Changes to an antibody Fv against a Desulfurella protein

The target was the dinitrogenase iron-molybdenum cofactor biosynthesis domain-containing protein from Desulfurella.

Target sequence: MKIAIPVKDNSLEIFPRTGQAPYFAIFNDSKFSHLVKNTIEEHDEENASIDHVEFHRKQVEALGDIDAVLVLKIGKHIKQALEEKNIQIIEFPNSDYKNAKELIENYNNKK

Starting Fv, numbered sequentially along each chain: VH: EVQLQQSGAELVKPGASVKLSCTASGFKFLFYQMHWVKQRPEKGLEWIGRILIFINLIKYDPKFQDKATITADTSSNTAYLQLSSLTSEDTAVYYCAGSNSGSMKYWGQGTTLTVSS VL: DIQMTQSPASLSASVGETVTITCRASGNIGDQVAWYQQKQGKSPQLLVYNADLLADGVPSRFSGSGSGTQYSLKINSLQPEDFGSYYCQHILDYPFTFGGGTKLEIK

Co-folded model of the target and the binder:
């Protein structure tokens, strides 16, 4: 099972705004695998003349074959792009965890 | 097709506890965010709490924190709501609701709980 | 905790009319708002998520709008099947509070 989590950098600190995250951390079977560099949209999401969903489809395609994303905040256009590929979206607005590795790799040991 | 099937109506005495169930089918239970919602007669909806099943992360509205216990069993695709120290104020319909996202897309049919002396 | 103030508490309207229901949040919730319809004796159903996205199967006469602390649900060309109760909810942070509800009665 492959999970993507938006992160700031190789520290794996969770990044709160999914579409603006510099990287996604990929976990395979609850183990950290690698980072995927994110292409960040540089214009206003409210600009109706831009096909924001098509931009985010390319972001989602770069994640490869993943089953789910685990996120704090997610914008409507990237959410639609993920849903089109049947990628599960798990939102957790407040978490005791600030690090993606701690969140995923230790959840069984903390429960 | 996604379905949330809740346990049947309960009639209980004050001071007792009850455990309500919500069984999911038609999607991967592990990826669910399952919410519990209370609705008293002629009252609105009250959010009780939520479980992120994948990481077993449970959060409650503070006013339910000493009343409710939310659990899940991934082997049976079932979420539970246990209510303790029942009073007449706990008489309500209880819904489970959730999806693989933050919004509550799928709803169970509701379980009527009656607390009567 | 963020409170959702929903208005009006009740509303009567005729078939074919356009109605608007509003929710005011006690703090900025971004677009983290959902709207639900509950028909008499039934479970709630999701209508709108992320403030303005229609859930699958919801008629286009329903629309959501707003930003910051002010959000609205609009029903154009009201139909007989639209009567019931409507609730907003924020999903920004715990607790995910609901508005007090709006009972929509068809004249």
């Amino acid at each position: 099972m492959k999970i993507a989590i938006p992160v700031k950098d190789n520290s794996l600190e969770i990044f709160p705004r999914t579409g603006q995250a510099p990287y996604f951390a990929i976990f395979n079977d609850s183990k950290f695998s690698h980072l995927v560099k994110n292409t960040i949209e540089e214009h206003d999401e409210e600009n109706a003349s831009i096909d924001h969903v098509e931009f985010h489809r390319k972001q989602v395609e770069a994640l490869g074959d993943i089953d789910a994303v685990l996120v704090l905040k997610i914008g409507k256009h990237i959410k639609q792009a993920l849903e089109e590929k049947n990628i599960q979206i798990i939102e957790f607005p407040n978490s005791d965890y600030k690090n993606a590795k701690e969140l995923i790799e230790n959840y069984n040991n903390k429960k | 097709e996604v379905q949330l099937q809740q346990s049947g109506a309960e009639l209980v005495k004050p001071g007792a506890s009850v455990k309500l169930s919500c069984t999911a089918s038609g999607f991967k239970f592990l990826f669910y965010q399952m919410h519990w919602v209370k609705q008293r007669p002629e009252k609105g909806l009250e959010w009780i709490g939520r479980i992120l099943i994948f990481i077993n992360l449970i959060k409650y509205d503070p006013k339910f924190q000493d009343k409710a216990t939310i659990t899940a069993d991934t082997s049976s695709n079932t979420a539970y709501l246990q209510l303790s120290s029942l009073t007449s104020e706990d008489t309500a319909v209880y819904y489970c609701a959730g999806s693989n996202s933050g919004s509550m897309k799928y709803w169970g049919q509701g379980t009527t709980l009656t607390v009567s002396s | 905790d963020i409170q959702m103030t929903q208005s009006p508490a009740s509303l009567s309207a005729s078939v074919g009319e356009t109605v608007t229901i509003t929710c005011r949040a006690s703090g900025n919730i971004g677009d983290q708002v959902a709207w639900y319809q509950q028909k008499q004796g039934k479970s709630p159903q999701l209508l709108v998520y992320n403030a303005d996205l229609l859930a699958d199967g919801v008629p286009s006469r329903f629309s959501g709008s707003g930003s910051g602390t002010q959000y609205s649900l609009k029903i154009n060309s009201l139909q007989p099947e639209d009567f019931g109760s409507y609730y907003c909810q924020h999903i920004l942070d715990y607790p995910f509070t609901f508005g007090g509800g709006t009972k929509l009665e068809i004249k």

All structures and shifts in binding described here were computational predictions, and none was checked by experiment.

The first candidate, heavy-chain N100G + light-chain D93Y, was predicted to impair binding. Heavy-chain Asn100 had lain against target Gln88 and hydrogen-bonded to it, while light-chain Asp93 only grazed the target. Losing the amide may have mattered, but the candidate had no reliable pose to examine.

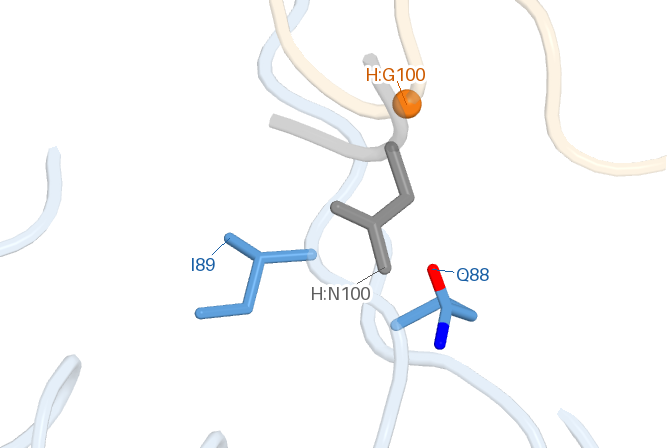
Heavy-chain N100G near target Gln88 and Ile89, with the old side chain gray, the new one orange and target residues blue. The close-ups each come from a single predicted structure, whose polar contacts are dashed; only those that persist from model to model count as bonds in the text.

Light-chain D93T + Y94V was predicted to diminish binding sharply. The light-chain Tyr94 ring had rested on target Pro93 and Asn94, a surface that a short valine would probably struggle to cover. The complex could not be placed with confidence, and the starting Fv remained the parent sequence.

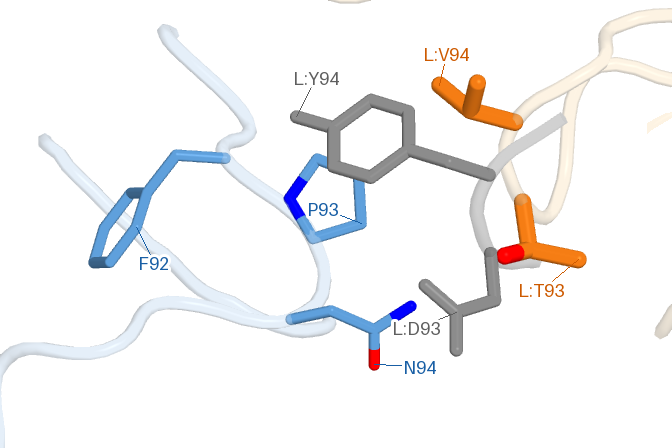
Light-chain D93T + Y94V beside target Phe92, Pro93 and Asn94.

Heavy-chain Q33H + G102L was predicted to improve binding and became the parent sequence. Histidine kept glutamine's hydrogen bond to the target Glu91 backbone and added packing against target Phe92. In CDR-H3, leucine traded glycine's backbone hydrogen bond to Glu91 for nonpolar contact with target Phe92 and Pro93. The pose shifted, bringing heavy-chain Phe54 onto target Leu70 and Ile90. Covering more hydrophobic surface was the likely advantage.

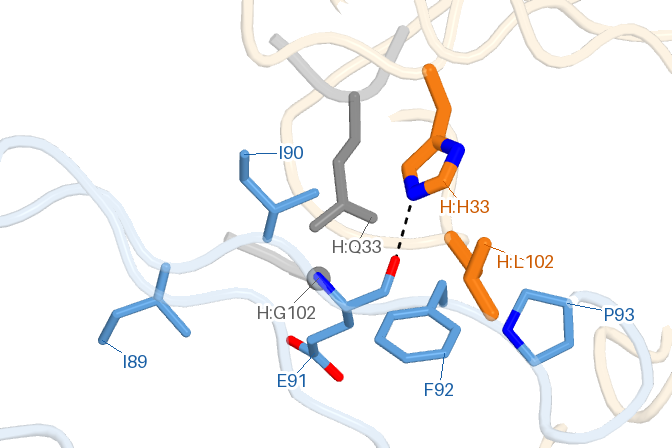
Heavy-chain Q33H + G102L along target Ile89 through Pro93.

For heavy-chain F54L + light-chain G30D, the prediction was a boost in binding, and both changes were carried forward. The smaller leucine retained target Ile3 and exchanged Leu70 and Ile90 for Met1. The aspartate formed a salt bridge with target Lys73, where glycine had made no lasting contact. That charge pair offered a plausible explanation, although neither change was tested alone.

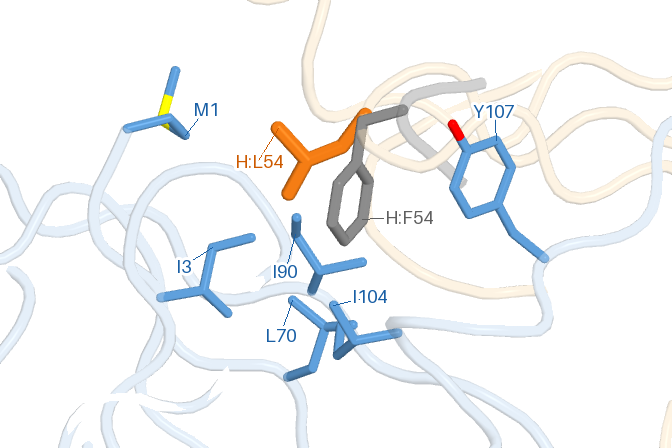
Heavy-chain F54L among target Met1, Ile3, Leu70 and Ile90.

Heavy-chain F31Y + L57I + L102T was predicted to be deleterious. The more polar tyrosine lost target Ala68, isoleucine left target Tyr97 and Tyr107 for Asp96, and threonine met target Glu91 instead of Phe92 and Pro93. Heavy-chain His33 gained target Ile90, but heavy-chain Asn100 lost a hydrogen bond to the target Ile89 backbone. Hydrophobic coverage seemed to have thinned in several places.

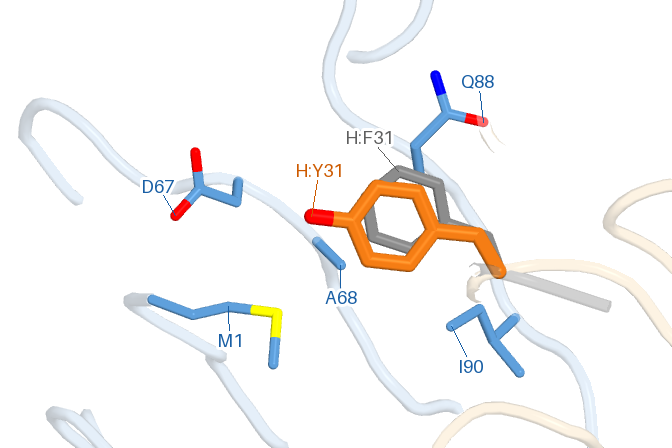
Heavy-chain F31Y with target Met1, Ala68, Gln88 and Ile90.

With heavy-chain I55P + N56L + L57I, predicted binding diminished. Proline kept target Leu103 and reached Leu70 and Phe92, while Ile57 moved to target Phe92 and Asp96. Both positions gave up target Tyr107, which the new leucine merely brushed, and position 57 also lost Tyr97. The new packing apparently did not make up for leaving those rings.

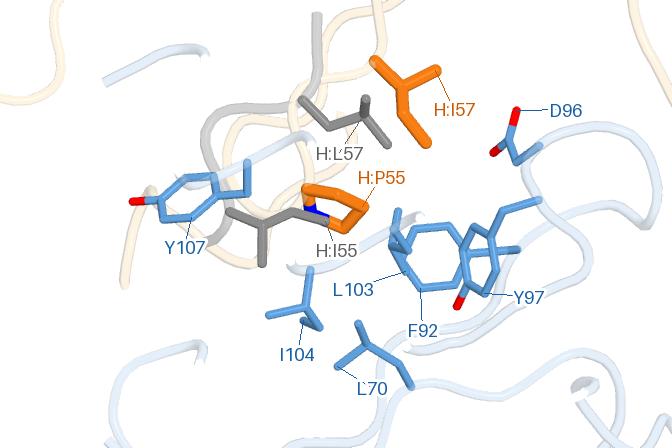
Heavy-chain I55P + L57I near target Phe92, Tyr97, Leu103 and Tyr107.

Heavy-chain H33I + L54W + K59I was predicted to be very harmful. No dependable pose emerged, so any cause was conjectural. Isoleucine's side chain could not replace histidine's hydrogen bond to the target Glu91 backbone, and tryptophan may have crowded target Met1 and Ile3. The lysine had only skimmed target Asp96.

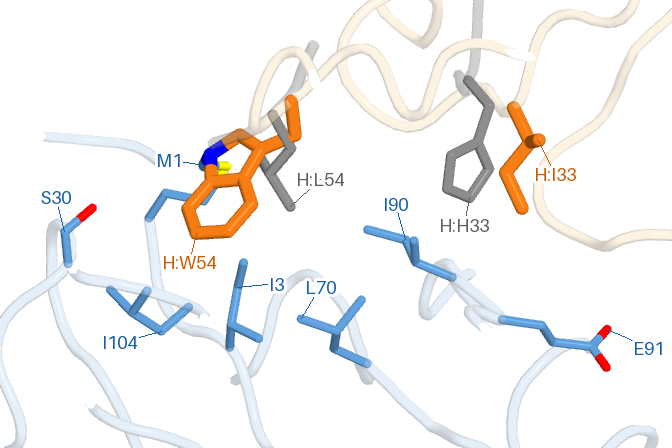
Heavy-chain H33I + L54W with target Met1, Ile3, Ile90 and Glu91.

Heavy-chain I55L + L57R + I58L was predicted to be neutral, leaving the parent sequence unchanged. Arginine preserved packing against target Tyr97 and hydrogen-bonded to both that residue and the target Leu103 backbone. However, positions 55 and 57 lost target Tyr107, heavy-chain His33 lost target Phe92, and Leu58 scarcely reached target Asn109. Polar gains and packing losses may have cancelled.

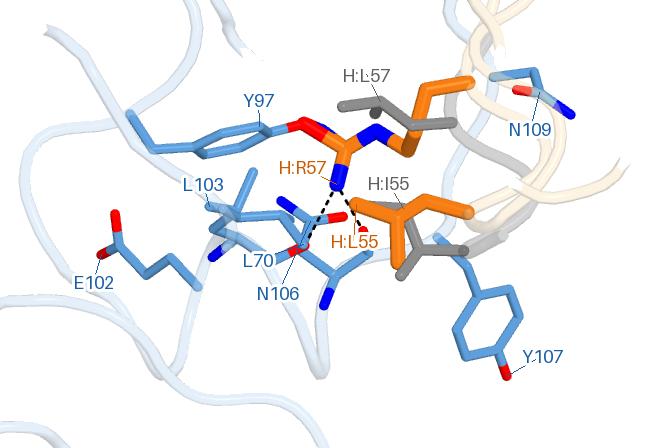
Heavy-chain I55L + L57R beside target Tyr97, Leu103 and Tyr107.

The combination of heavy-chain F27L + F31G + light-chain L92N was predicted to impair binding. Heavy-chain Phe31 had nestled among target Met1, Ala68, Gln88 and Ile90, a patch that glycine left almost bare. The other two positions had little or no target contact either way, making the missing ring the likeliest cause, even though heavy-chain Lys28 picked up target Gln88.

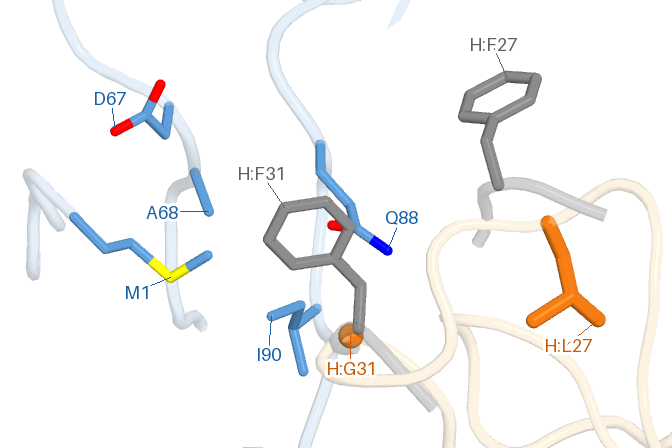
Heavy-chain F27L + F31G with target Met1, Ala68, Gln88 and Ile90.

Heavy-chain H33Q + L102G, which restored two starting residues, was predicted to be harmful. Glutamine still bonded to the target Glu91 backbone and lay against Ile90, but neither position now covered target Phe92, and glycine also lost Pro93. This supported the value of the histidine and leucine as a pair without separating their contributions.

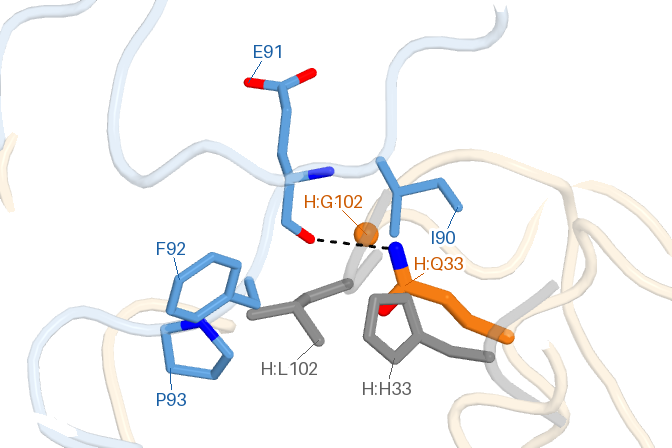
Heavy-chain H33Q + L102G along target Ile90 through Pro93.

Heavy-chain L52R + light-chain Y94R was predicted to impair binding severely. The leucine had covered target Ile90, and the tyrosine target Pro93. Burying charged groups against these nonpolar side chains would probably be costly, though there was no trustworthy pose to confirm that reading.

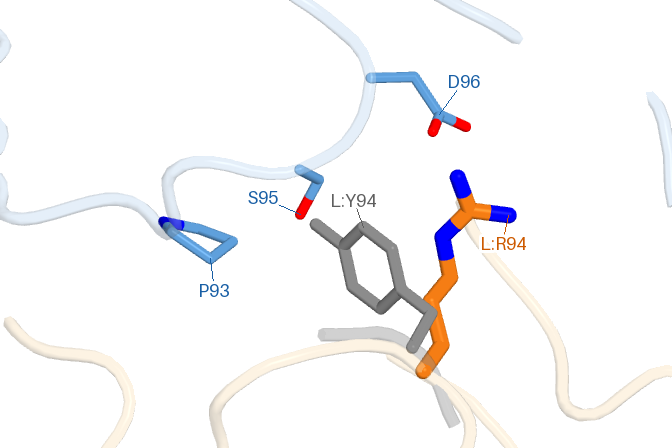
Light-chain Y94R, laid onto the parent sequence's pose, near target Pro93, Ser95 and Asp96.

Heavy-chain F27L + L30Y + light-chain D93N was predicted to be harmless but no better, and was not kept. Heavy-chain Tyr30 made fuller contact with target Met1 than leucine had and hydrogen-bonded to target Tyr107, which also gained a backbone bond with heavy-chain Ile55. The other changed positions stayed marginal or out of contact. The contacts did not explain the lack of benefit.

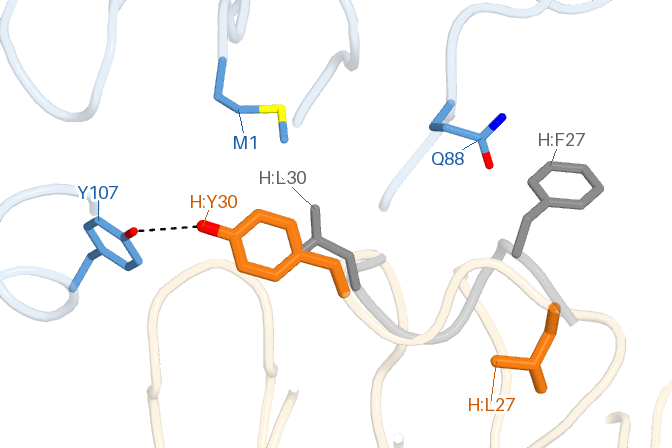
Heavy-chain F27L + L30Y with target Met1, Gln88 and Tyr107.

A deleterious effect was predicted for heavy-chain L102F + light-chain D30R + L92V.

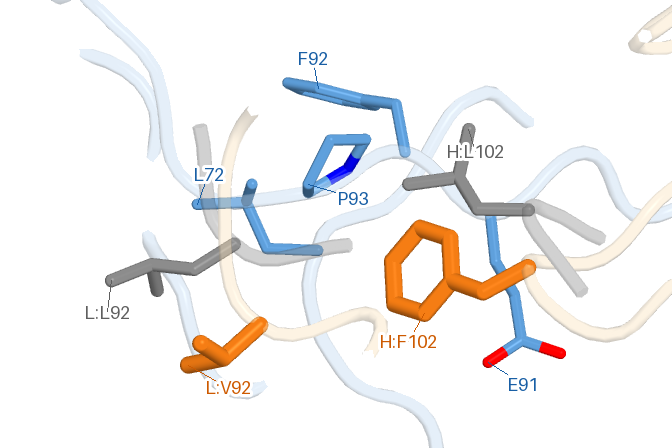
Heavy-chain L102F + light-chain L92V near target Glu91, Phe92 and Pro93.

Heavy-chain L54Y + L57A + L102F was predicted to be strongly deleterious, and its pose was uncertain. The three leucines had covered target Met1 and Ile3, Tyr97 and Tyr107, and Phe92 and Pro93, respectively. In the preceding candidate, heavy-chain Phe102 had kept those last contacts and added target Glu91, while light-chain Val92 stayed peripheral, so the setback there probably came from light-chain Arg30 abolishing the salt bridge to target Lys73. Here, a polar ring at position 54 and truncation at 57 were therefore likelier causes than the phenylalanine.

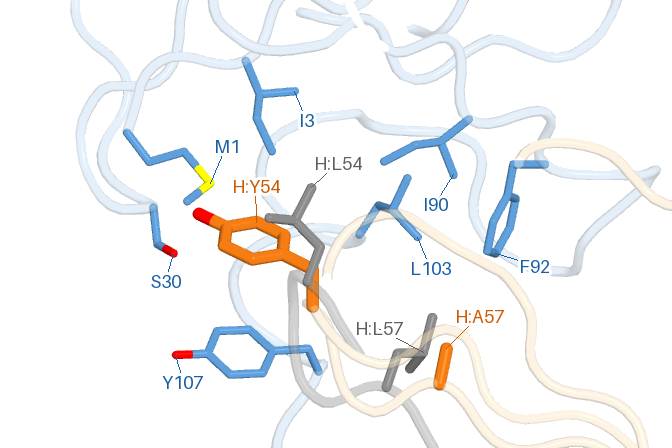
Heavy-chain L54Y + L57A among target Met1, Ile3, Phe92 and Tyr107.

Heavy-chain L57F + I58V + K59R was predicted to diminish binding. Phenylalanine retained target Tyr97 but exchanged Tyr107 for Asp96, a poorer partner for a nonpolar ring, and position 58 stayed clear of the target. Arginine turned lysine's glancing contact with Asp96 into a salt bridge, which evidently was not enough.

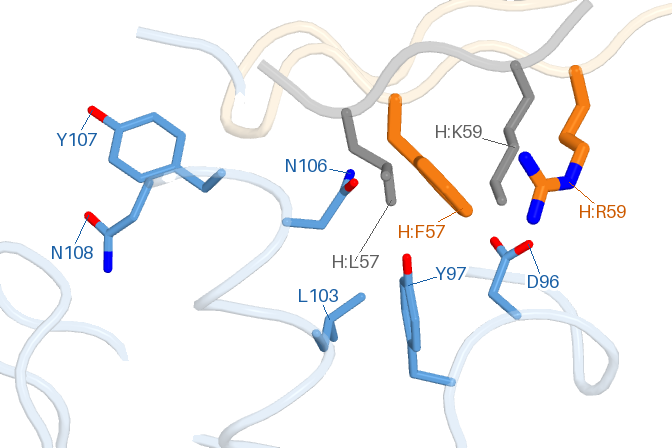
Heavy-chain L57F + K59R beside target Asp96, Tyr97 and Tyr107.

Heavy-chain I53P + I55L was predicted to be helpful and became the parent sequence. Leu55 kept target Leu103 and Tyr107 and added Phe92. Heavy-chain Lys28, His33 and Leu52 also gained packing against target Gln88, Ile90 and Phe92, respectively. Proline, like the isoleucine before it, made no persistent contact, but may have shaped CDR-H2. Since I55L had also appeared in a neutral candidate, it could not take the credit alone.

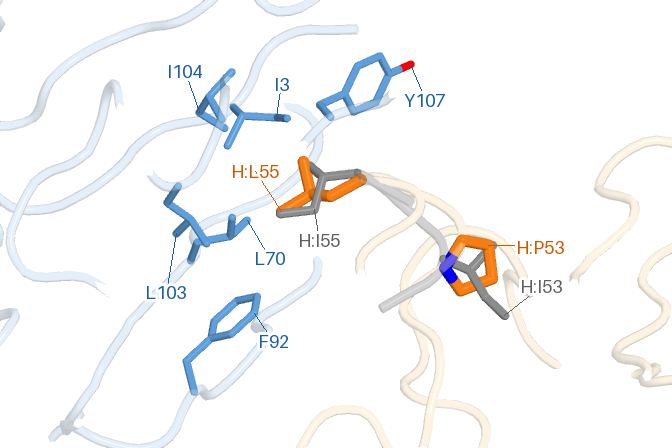
Heavy-chain I53P + I55L near target Phe92, Leu103 and Tyr107.

For heavy-chain N56Q + L102Y, the predicted effect was harmful. Leu102 had by then spanned target Glu91, Phe92 and Pro93, whereas tyrosine held only Pro93, and position 56 remained peripheral. Heavy-chain Leu52 and Leu57 also lost target Phe92, and light-chain Asp93 lost packing with target Ser95, suggesting that the longer, hydroxyl-bearing ring disturbed the surrounding fit.

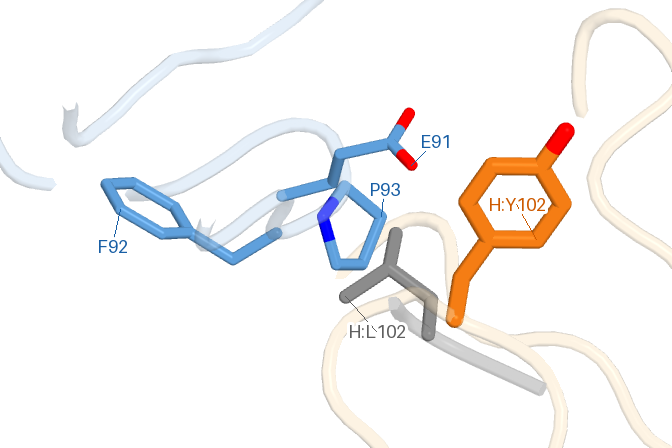
Heavy-chain L102Y with target Glu91, Phe92 and Pro93.

Heavy-chain I58Y + S101G + light-chain D93E was predicted to be beneficial and was kept. Where isoleucine had made no stable contact, Tyr58 lay along target Asn109, Lys110 and Lys111 and bonded to Asn109 through its backbone. The backbones of heavy-chain Leu55 and Asn56 gained hydrogen bonds to target Asn106 and Asn109, respectively, and Leu55 exchanged target Tyr107 for Ile104. Meanwhile, the glycine loosened contact with target Glu91, the glutamate gave up target Ser95, and light-chain Tyr94 lost a hydrogen bond to target Asp96. Engaging the target's C-terminal tail plausibly outweighed those losses.

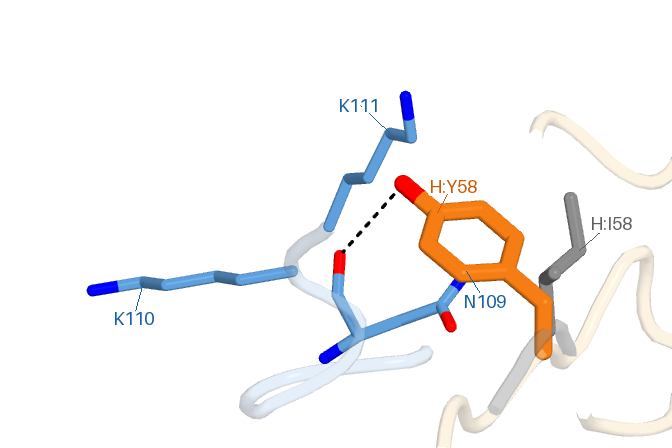
Heavy-chain I58Y beside target Asn109, Lys110 and Lys111.

That candidate was the best overall, with a confidently modelled interface and predicted binding far better than the start's. It carried heavy-chain Q33H + I53P + F54L + I55L + I58Y + S101G + G102L and light-chain G30D + D93E.

Final sequence: VH: EVQLQQSGAELVKPGASVKLSCTASGFKFLFYHMHWVKQRPEKGLEWIGRILPLLNLYKYDPKFQDKATITADTSSNTAYLQLSSLTSEDTAVYYCAGSNGLSMKYWGQGTTLTVSS VL: DIQMTQSPASLSASVGETVTITCRASGNIDDQVAWYQQKQGKSPQLLVYNADLLADGVPSRFSGSGSGTQYSLKINSLQPEDFGSYYCQHILEYPFTFGGGTKLEIK

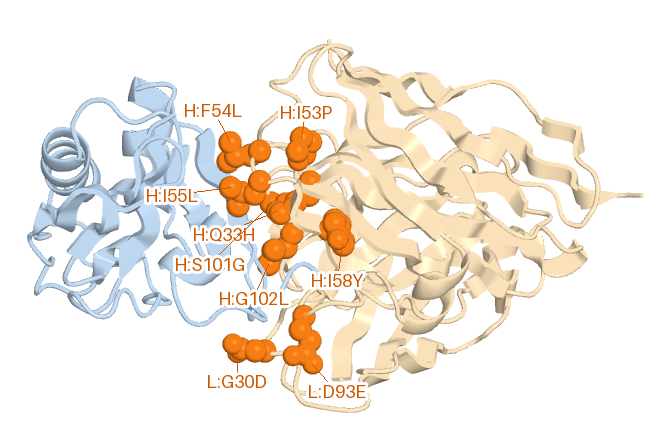
The final complex, with the target pale blue, the binder pale orange and side chains that differ from the start as orange spheres.

The predictions favored a binder that covered the target from Ile90 to Pro93 with largely nonpolar side chains while hydrogen-bonding to the Glu91 backbone. Heavy-chain His33 and Asn100 supplied the bonds, with heavy-chain Leu52 and Leu102 and the rings of light-chain Tyr94 and Phe96 providing cover. The patch around target Met1 suited phenylalanine at heavy-chain 31 and leucine at 54, while leucines at heavy-chain 55 and 57 served target Leu103 and Tyr97, in a loop carrying proline at 53. At the edges, the favored design had an acid at light-chain 30 for target Lys73, a base at heavy-chain 59 for target Asp96, and tyrosine at heavy-chain 58 for the tail.

The predictions disfavored candidates that removed the rings at heavy-chain 31 or light-chain 94, put arginine opposite target Ile90, Pro93 or Lys73, enlarged heavy-chain Leu54, or replaced heavy-chain Leu102. Extra peripheral hydrogen bonds or salt bridges did not reliably help, particularly when packing was lost. Because every candidate combined changes, these preferences at individual positions remained inferences.